The target is the PduH protein from Actinomycetes, possibly a single domain of it: MDREPHSGRAAESGPGPTGRNRPAVVVLCRPGNLHCLRELGAGMEEEGVPFRTEDATGGSAVELAFAAAQASNLDVGVGVDDAGSVCVHHAKLPPDMPALAGRAADARTLGHNAARLVVGIPFKDAPVRTGQ

The starting binder is a 76-residue minibinder: PGLIERLSEVRKLGDRREQVEAIMRILREARARGENLEVYMNPDLATSVEAKRVYLFLSRFFSDEQLRRLGRELAN

Co-folded model of the target and the binder:
């Protein structure tokens, strides 16, 4: 078992178990999702909430998000599958009932909302656009 | 404003007792408007995004056992 975290932002490996002692939202991500991860990270960074990313070899977005929430000292996890699904989950919710679900195209807003779940403030809606 | 927006303002109070009193007032007001509070007290019933969000907010202040008691006390 690899205990070293792959940090996307401020979260780093500690001397304890797998970095759980550092406060961070955990993102578990299937391969091929670099842009989605970048956007998720930007959303959480803009809200000021630390996160770390780890690679995942299997599982649905919901399963990954719940496992990530269980691994997070902030009790919030994000799962990204290989089909562009993204889930935000919380350790206190039933495993099959994520807090939010969406698509990689909404990753920045989902990152904001993962952070807002940590902080306890209302979720953002997707921005209203005037067409472009 | 929606229920989670009203509840989130409670975070600005500096005293836990004041926070709990404000939460109870907000919940009683929601009950008076006819909202089904049970969906906020039981995660298995919280199917909407708002209900999950409210449940998670309340669970910062109350254990699951306390939430079950509140659900019974606030139901008619």

The site comprises two largely nonpolar stretches of the target, H90 to L100 and R116 to F123, both including loops with backbone open to hydrogen bonding. The binder's fourth helix spans both stretches, its first helix lies beside the second, and one of its loops meets target P94. All structures are computed, and every effect comes from comparing scores of predicted interfaces, not from measurement. Each trial mutates the best design so far, called the reference.

## Trial 1

On binder helix 4, L56 rests against target H90 and L93, while R60 hydrogen-bonds to the backbone of target V118 and V119. What do L56Y and R60M do together?

Predicted binding is far weaker, and the binder has no reliable placement. Methionine cannot reproduce arginine's hydrogen bonds and tyrosine may crowd the leucine's space, but either mutation could be responsible.

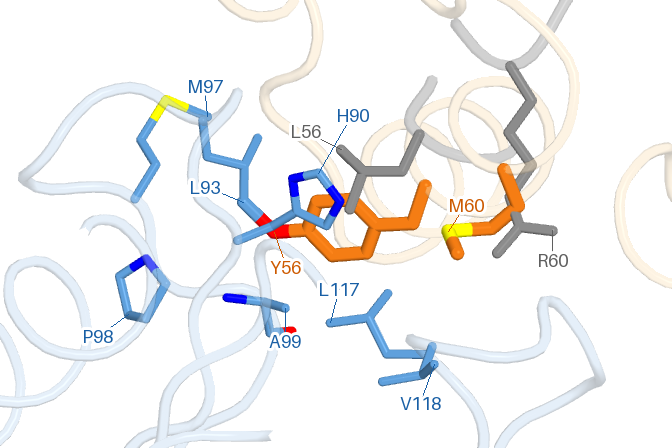
L56Y and R60M near target H90, L93, L117 and V118, with old side chains gray, new ones orange and target residues blue. Here and below, any dashes link polar atoms that lie close in one sampled model; the text counts only contacts that most of the models share.

## Trial 2

Binder K52, also on helix 4, lies along target L93, M97 and P98 and hydrogen-bonds to the P98 backbone. How does K52S fare?

It ranks far worse, leaving the binding geometry uncertain. Serine is probably too short to cover that nonpolar patch or reach the backbone.

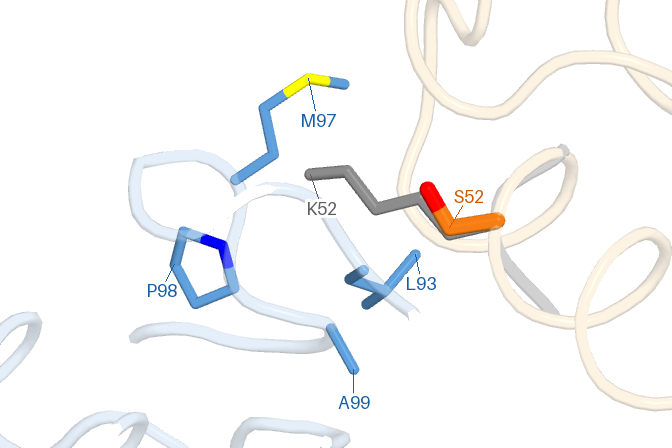
K52S, overlaid on the reference pose, beside target L93, M97 and P98.

## Trial 3

Next along the helix, binder R53 hydrogen-bonds to the backbone of target R116 and I121 and touches L117, G120 and F123. What is the effect of R53K?

The predicted effect is negative, and no dependable pose emerges. Lysine keeps the positive charge, so charge alone seems insufficient here.

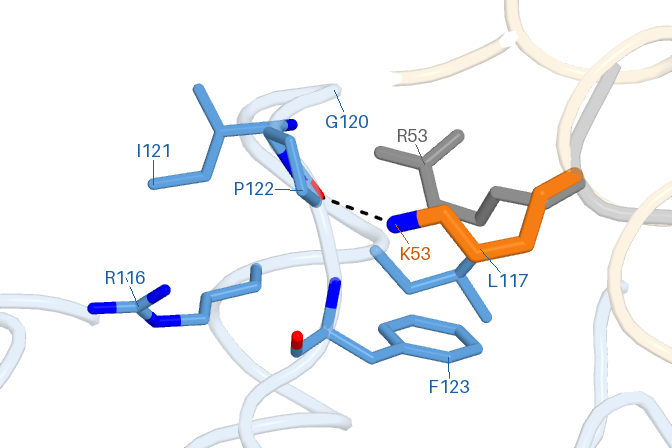
R53K among target R116, L117, G120, I121 and F123.

## Trial 4

K52Y puts an aromatic ring where the binder's lysine meets target L93, M97 and P98. How does it compare?

It is far inferior by the score and cannot be placed with confidence. A rigid ring may be unable to follow lysine's path to the P98 backbone.

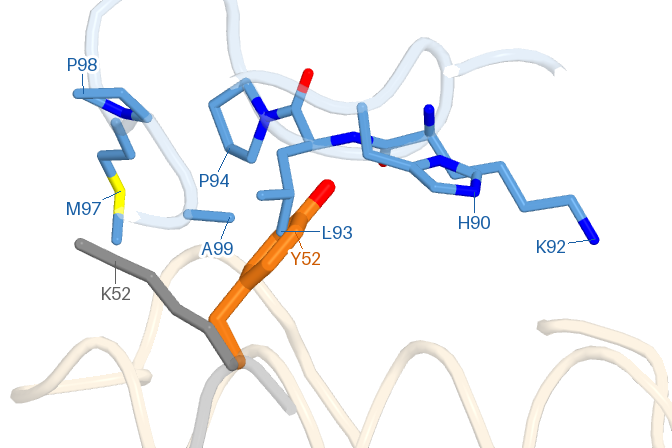
K52Y, overlaid on the reference pose, near target L93, M97 and P98.

## Trial 5

Binder S8, on helix 1, touches target P122, while R53 bonds to the backbone of target R116 and I121. What follows from S8L with R53V?

The pair is expected to hurt greatly, and its contacts are uncertain. Valine's short, nonpolar side chain cannot make hydrogen bonds, a plausible cost, although leucine at position 8 may contribute.

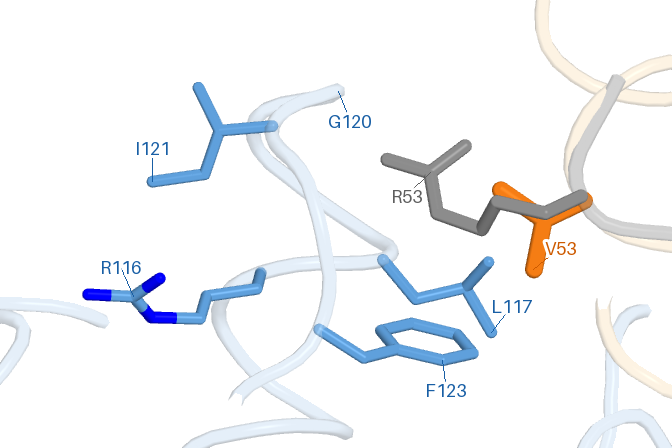
R53V, overlaid on the reference pose, facing target R116, I121 and F123.

## Trial 6

Binder R53 also has nonpolar neighbors in target L117 and F123. How does R53L rank?

It ranks worse, again without a trustworthy pose. Nonpolar packing alone apparently cannot replace a hydrogen-bonding group beside this loop.

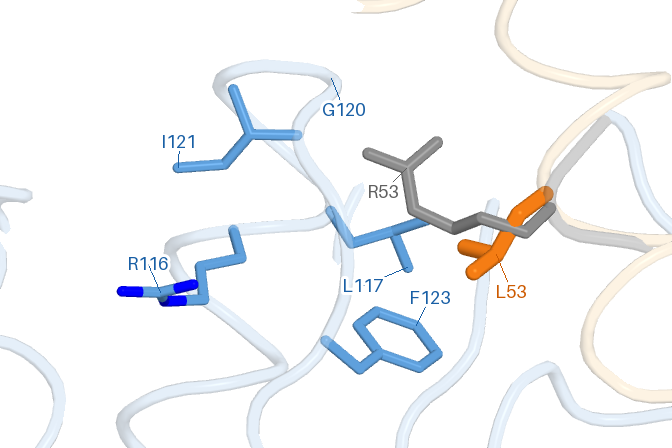
R53L next to target L117, G120, I121 and F123.

## Trial 7

K52R changes the charged tip of the binder residue that covers target L93, M97 and P98. What happens?

Predicted binding is stronger, and K52R enters the reference. R52 keeps the packing against L93 and M97 and the P98 backbone bond, though it no longer packs against P98. Its longer side chain may offer that bond at a better angle, but the contacts show no clear gain.

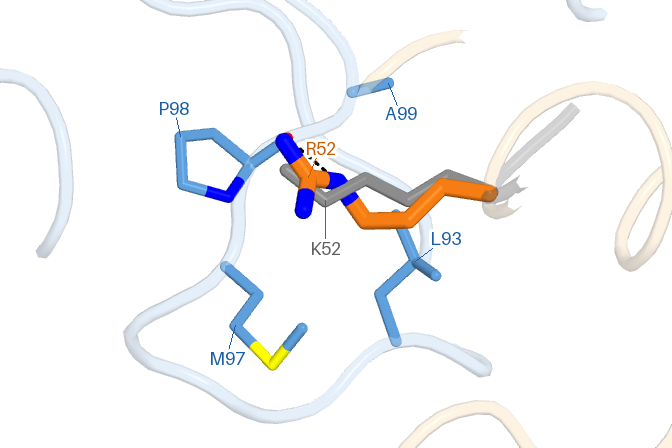
K52R alongside target L93, M97, P98 and A99.

## Trial 8

On binder helix 1, S8 touches target P122 and R11 hydrogen-bonds to the backbone of target V119. How do S8W and R11M fare?

The variant is inferior by the score. W8 lies against target P122 and F123, but M11 only grazes G120. Binder R53 also loses its bond to target R116 and its packing with L117 and G120. These losses may outweigh the ring's added contact, although neither mutation is tested alone.

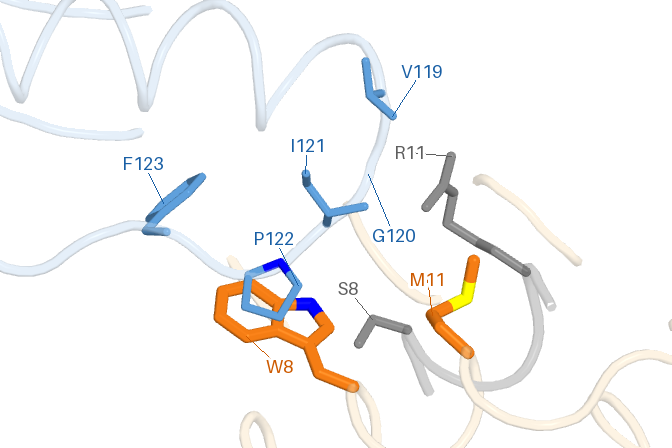
S8W and R11M along target V119 to F123.

## Trial 9

Binder S8 meets target P122, whereas D64, on helix 5, has no consistent target contact. What do S8A and D64G do?

Their predicted effect is negative. A8 merely brushes target G120, I121 and P122, G64 gains no steady contact, and binder R53 loses touch with G120. Looser packing or a helix destabilized by glycine could each explain this.

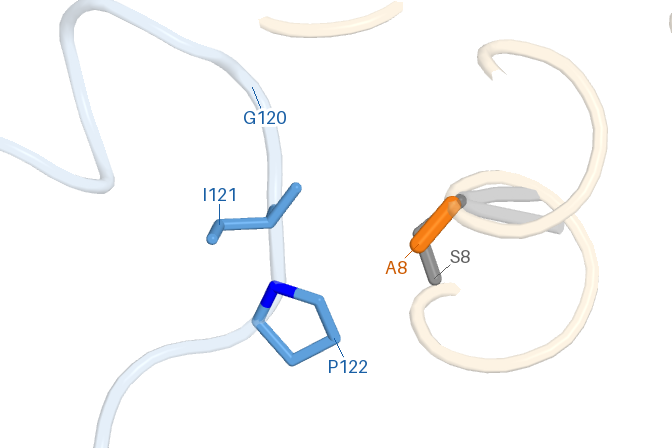
S8A near target G120, I121 and P122.

## Trial 10

R53Q puts a neutral amide in place of the binder arginine that bonds to target R116 and I121 and touches L117, G120 and F123. How does it rank?

It ranks better, so the reference now carries R53Q with K52R. Q53 simply packs against target F123, and the contacts do not explain the improvement. Perhaps an uncharged polar side chain suits this spot better than a charged or purely nonpolar one.

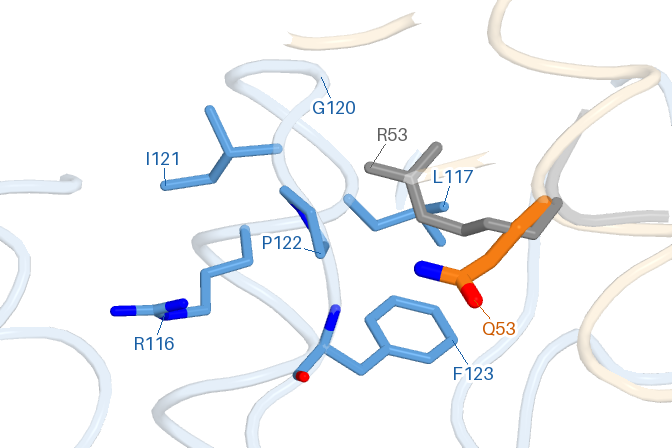
R53Q with target R116, L117, I121 and F123.

## Trial 11

Binder R52 lies over target L93 and M97 and bonds to the P98 backbone. What does reversing its charge with R52E do?

Predicted binding becomes much weaker. E52 retains only the L93 contact. The likely reason is that glutamate is shorter and cannot donate a hydrogen bond to a backbone carbonyl.

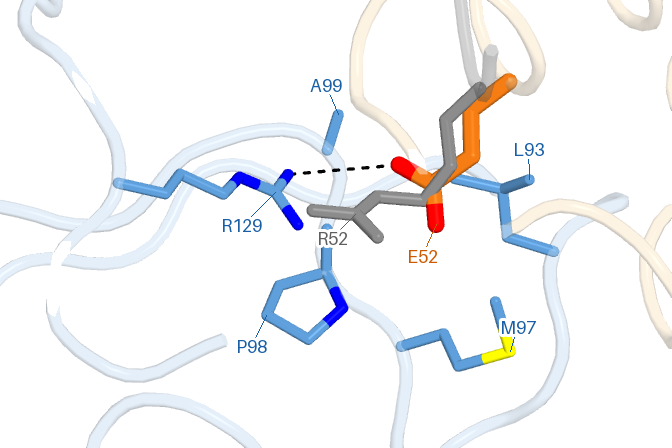
R52E near target L93, M97, P98 and R129.

## Trial 12

P43, in a binder loop, sits against target P94. What is the effect of P43Y?

The predicted effect is strongly negative. Y43 still meets P94, but contacts shift elsewhere. Binder R11 gains packing with target V119 and G120, and Q53 bonds to the target's I121 backbone. Meanwhile, binder S8 leaves target P122, R52 leaves target L93, and R60 loses its bond to target V119. Replacing the rigid proline may reshape the loop and shift how the binder sits.

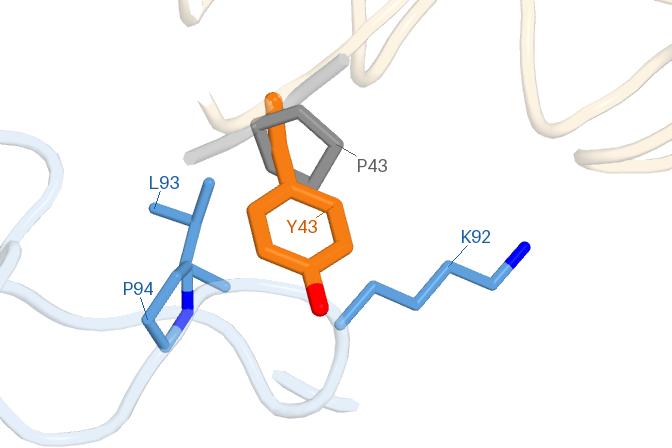
P43Y beside target K92, L93 and P94.

## Trial 13

Binder R60 hydrogen-bonds to the backbone of V118 and V119, at the end of a target helix. How does R60Y compare?

By the score, it is far inferior. Y60 bonds to the backbone of target L117 and V118 and rests against V119 and G120. Binder D64 gains a salt bridge to target K92, while binder R11 loses contact with target I121. Arginine's charge probably suits the carbonyls at this helix end in a way that neutral side chains cannot match.

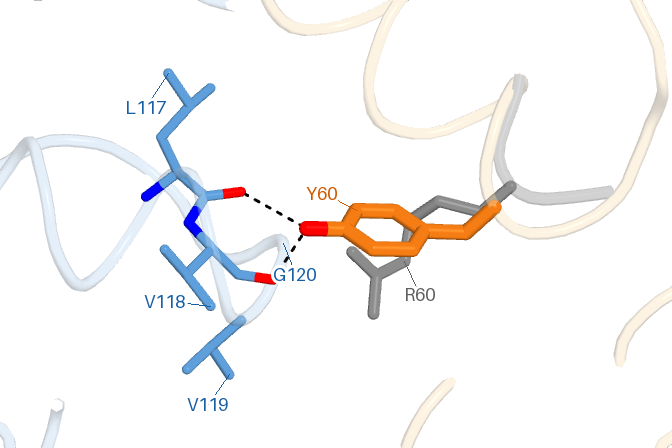
R60Y at target L117, V118, V119 and G120.

## Trial 14

Binder S8 touches target P122, and binder Q53 touches target F123. What happens with S8E and Q53E?

The variant ranks far worse. Yet E8 packs against target I121 and P122, and E53 adds a backbone hydrogen bond to its F123 contact. The contacts do not account for the drop; partly burying negative charge at either position may be costly.

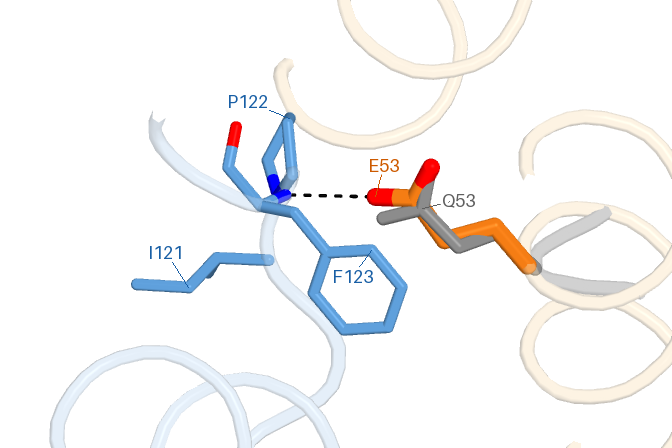
Q53E by target I121, P122 and F123.

## Trial 15

I4, on binder helix 1, makes only glancing contact with target P122. What does I4F do?

Predicted binding is about the same, so the reference keeps I4. F4 covers target G120, I121 and P122, but binder S8 loses target P122 and binder L56 loses target L117. The gains and losses may cancel.

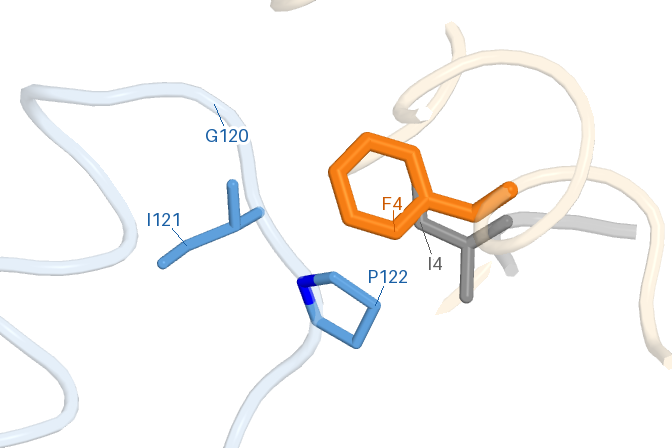
I4F beside target G120, I121 and P122.

## Trial 16

Binder loop residue D44 grazes target P94, while R52 touches target L93 and M97 and bonds to the P98 backbone. How do D44N and R52K fare together?

They are expected to help, and both enter the reference. N44 lightly touches target P94 and M97. K52 packs along target L93, M97, P98 and A99 and keeps the backbone bond, while binder Q53 gains a bond to the target's F123 backbone. Arginine outranks lysine in trial 7, so removing the charge at 44 may matter, but the background differs and neither mutation is isolated here.

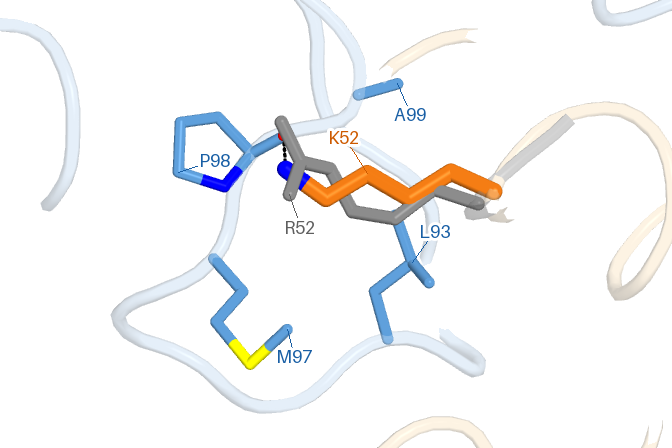
R52K against target L93, M97, P98 and A99.

## Trial 17

Binder R11 bonds to the backbone of target V119 and touches I121, while Q53 both packs against target F123 and bonds to its backbone. What follows from R11A with Q53V?

The predicted effect is large and negative, with no reliable pose. Both mutations remove hydrogen-bonding groups facing the same target stretch, which probably loosens it from the binder, though their shares are unknown.

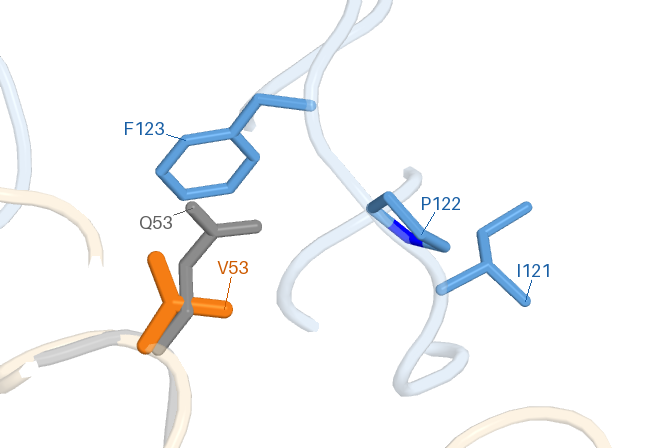
Q53V, overlaid on the reference pose, near target I121, P122 and F123.

## Trial 18

Binder S59, on helix 4, hydrogen-bonds through its own backbone to target K92. How does S59T rank?

It ranks about level with the reference, which keeps S59. T59 packs against K92 in place of the hydrogen bond, apparently an even exchange.

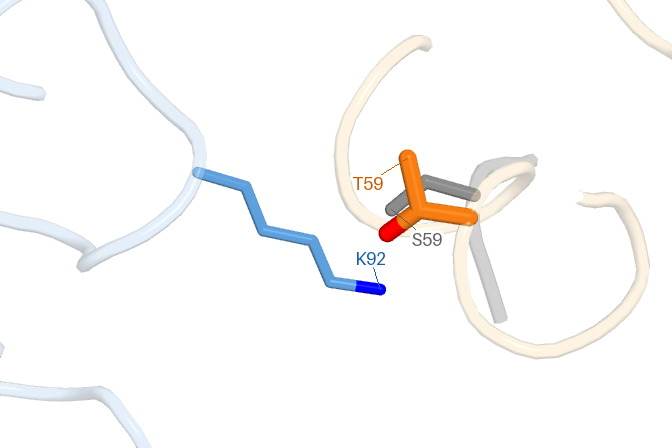
S59T next to target K92.

## What the predictions favor

The best design overall comes from trial 16 and ranks far better than the start. It carries D44N and R53Q, with position 52 back at lysine: PGLIERLSEVRKLGDRREQVEAIMRILREARARGENLEVYMNPNLATSVEAKQVYLFLSRFFSDEQLRRLGRELAN

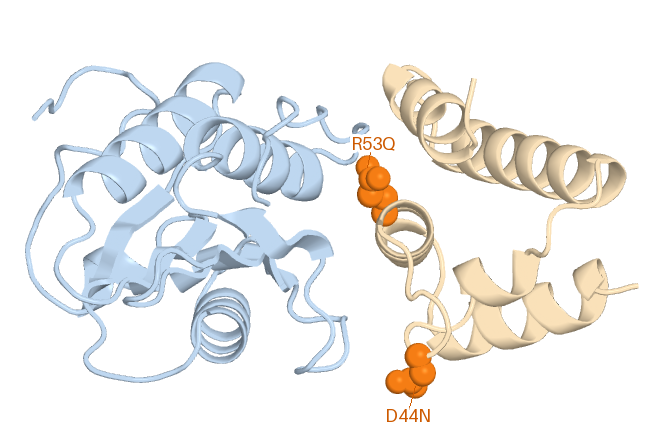
The final complex, with the target pale blue, the binder pale orange and side chains that differ from the start as orange spheres.

Binder helix 4 carries most of this confidently modelled interface. At position 52, the predictions favor lysine or arginine, long enough to cross target L93 and M97 and donate a hydrogen bond to the P98 backbone; serine, tyrosine and glutamate rank far worse. At 53 they favor glutamine, facing target F123, over arginine, lysine or leucine, and the paired mutations that include valine or glutamate here fare poorly. At 60 they favor arginine, bonded to the backbone of target V118 and V119. Binder V49, Y55, L56 and F57 supply the surrounding nonpolar packing, though none is tested alone.

Outside that helix, the predictions favor binder P43 against target P94. On the weaker evidence of paired mutations, they also favor R11 reaching the target's V119 backbone, serine at 8 and asparagine at 44. Positions 4 and 59 tolerate the replacements tried. Overall, they favor a binder that covers the target's nonpolar patches while offering hydrogen bonds to its exposed backbone, and that avoids acidic side chains facing those patches and tyrosine at 43, 52 or 60.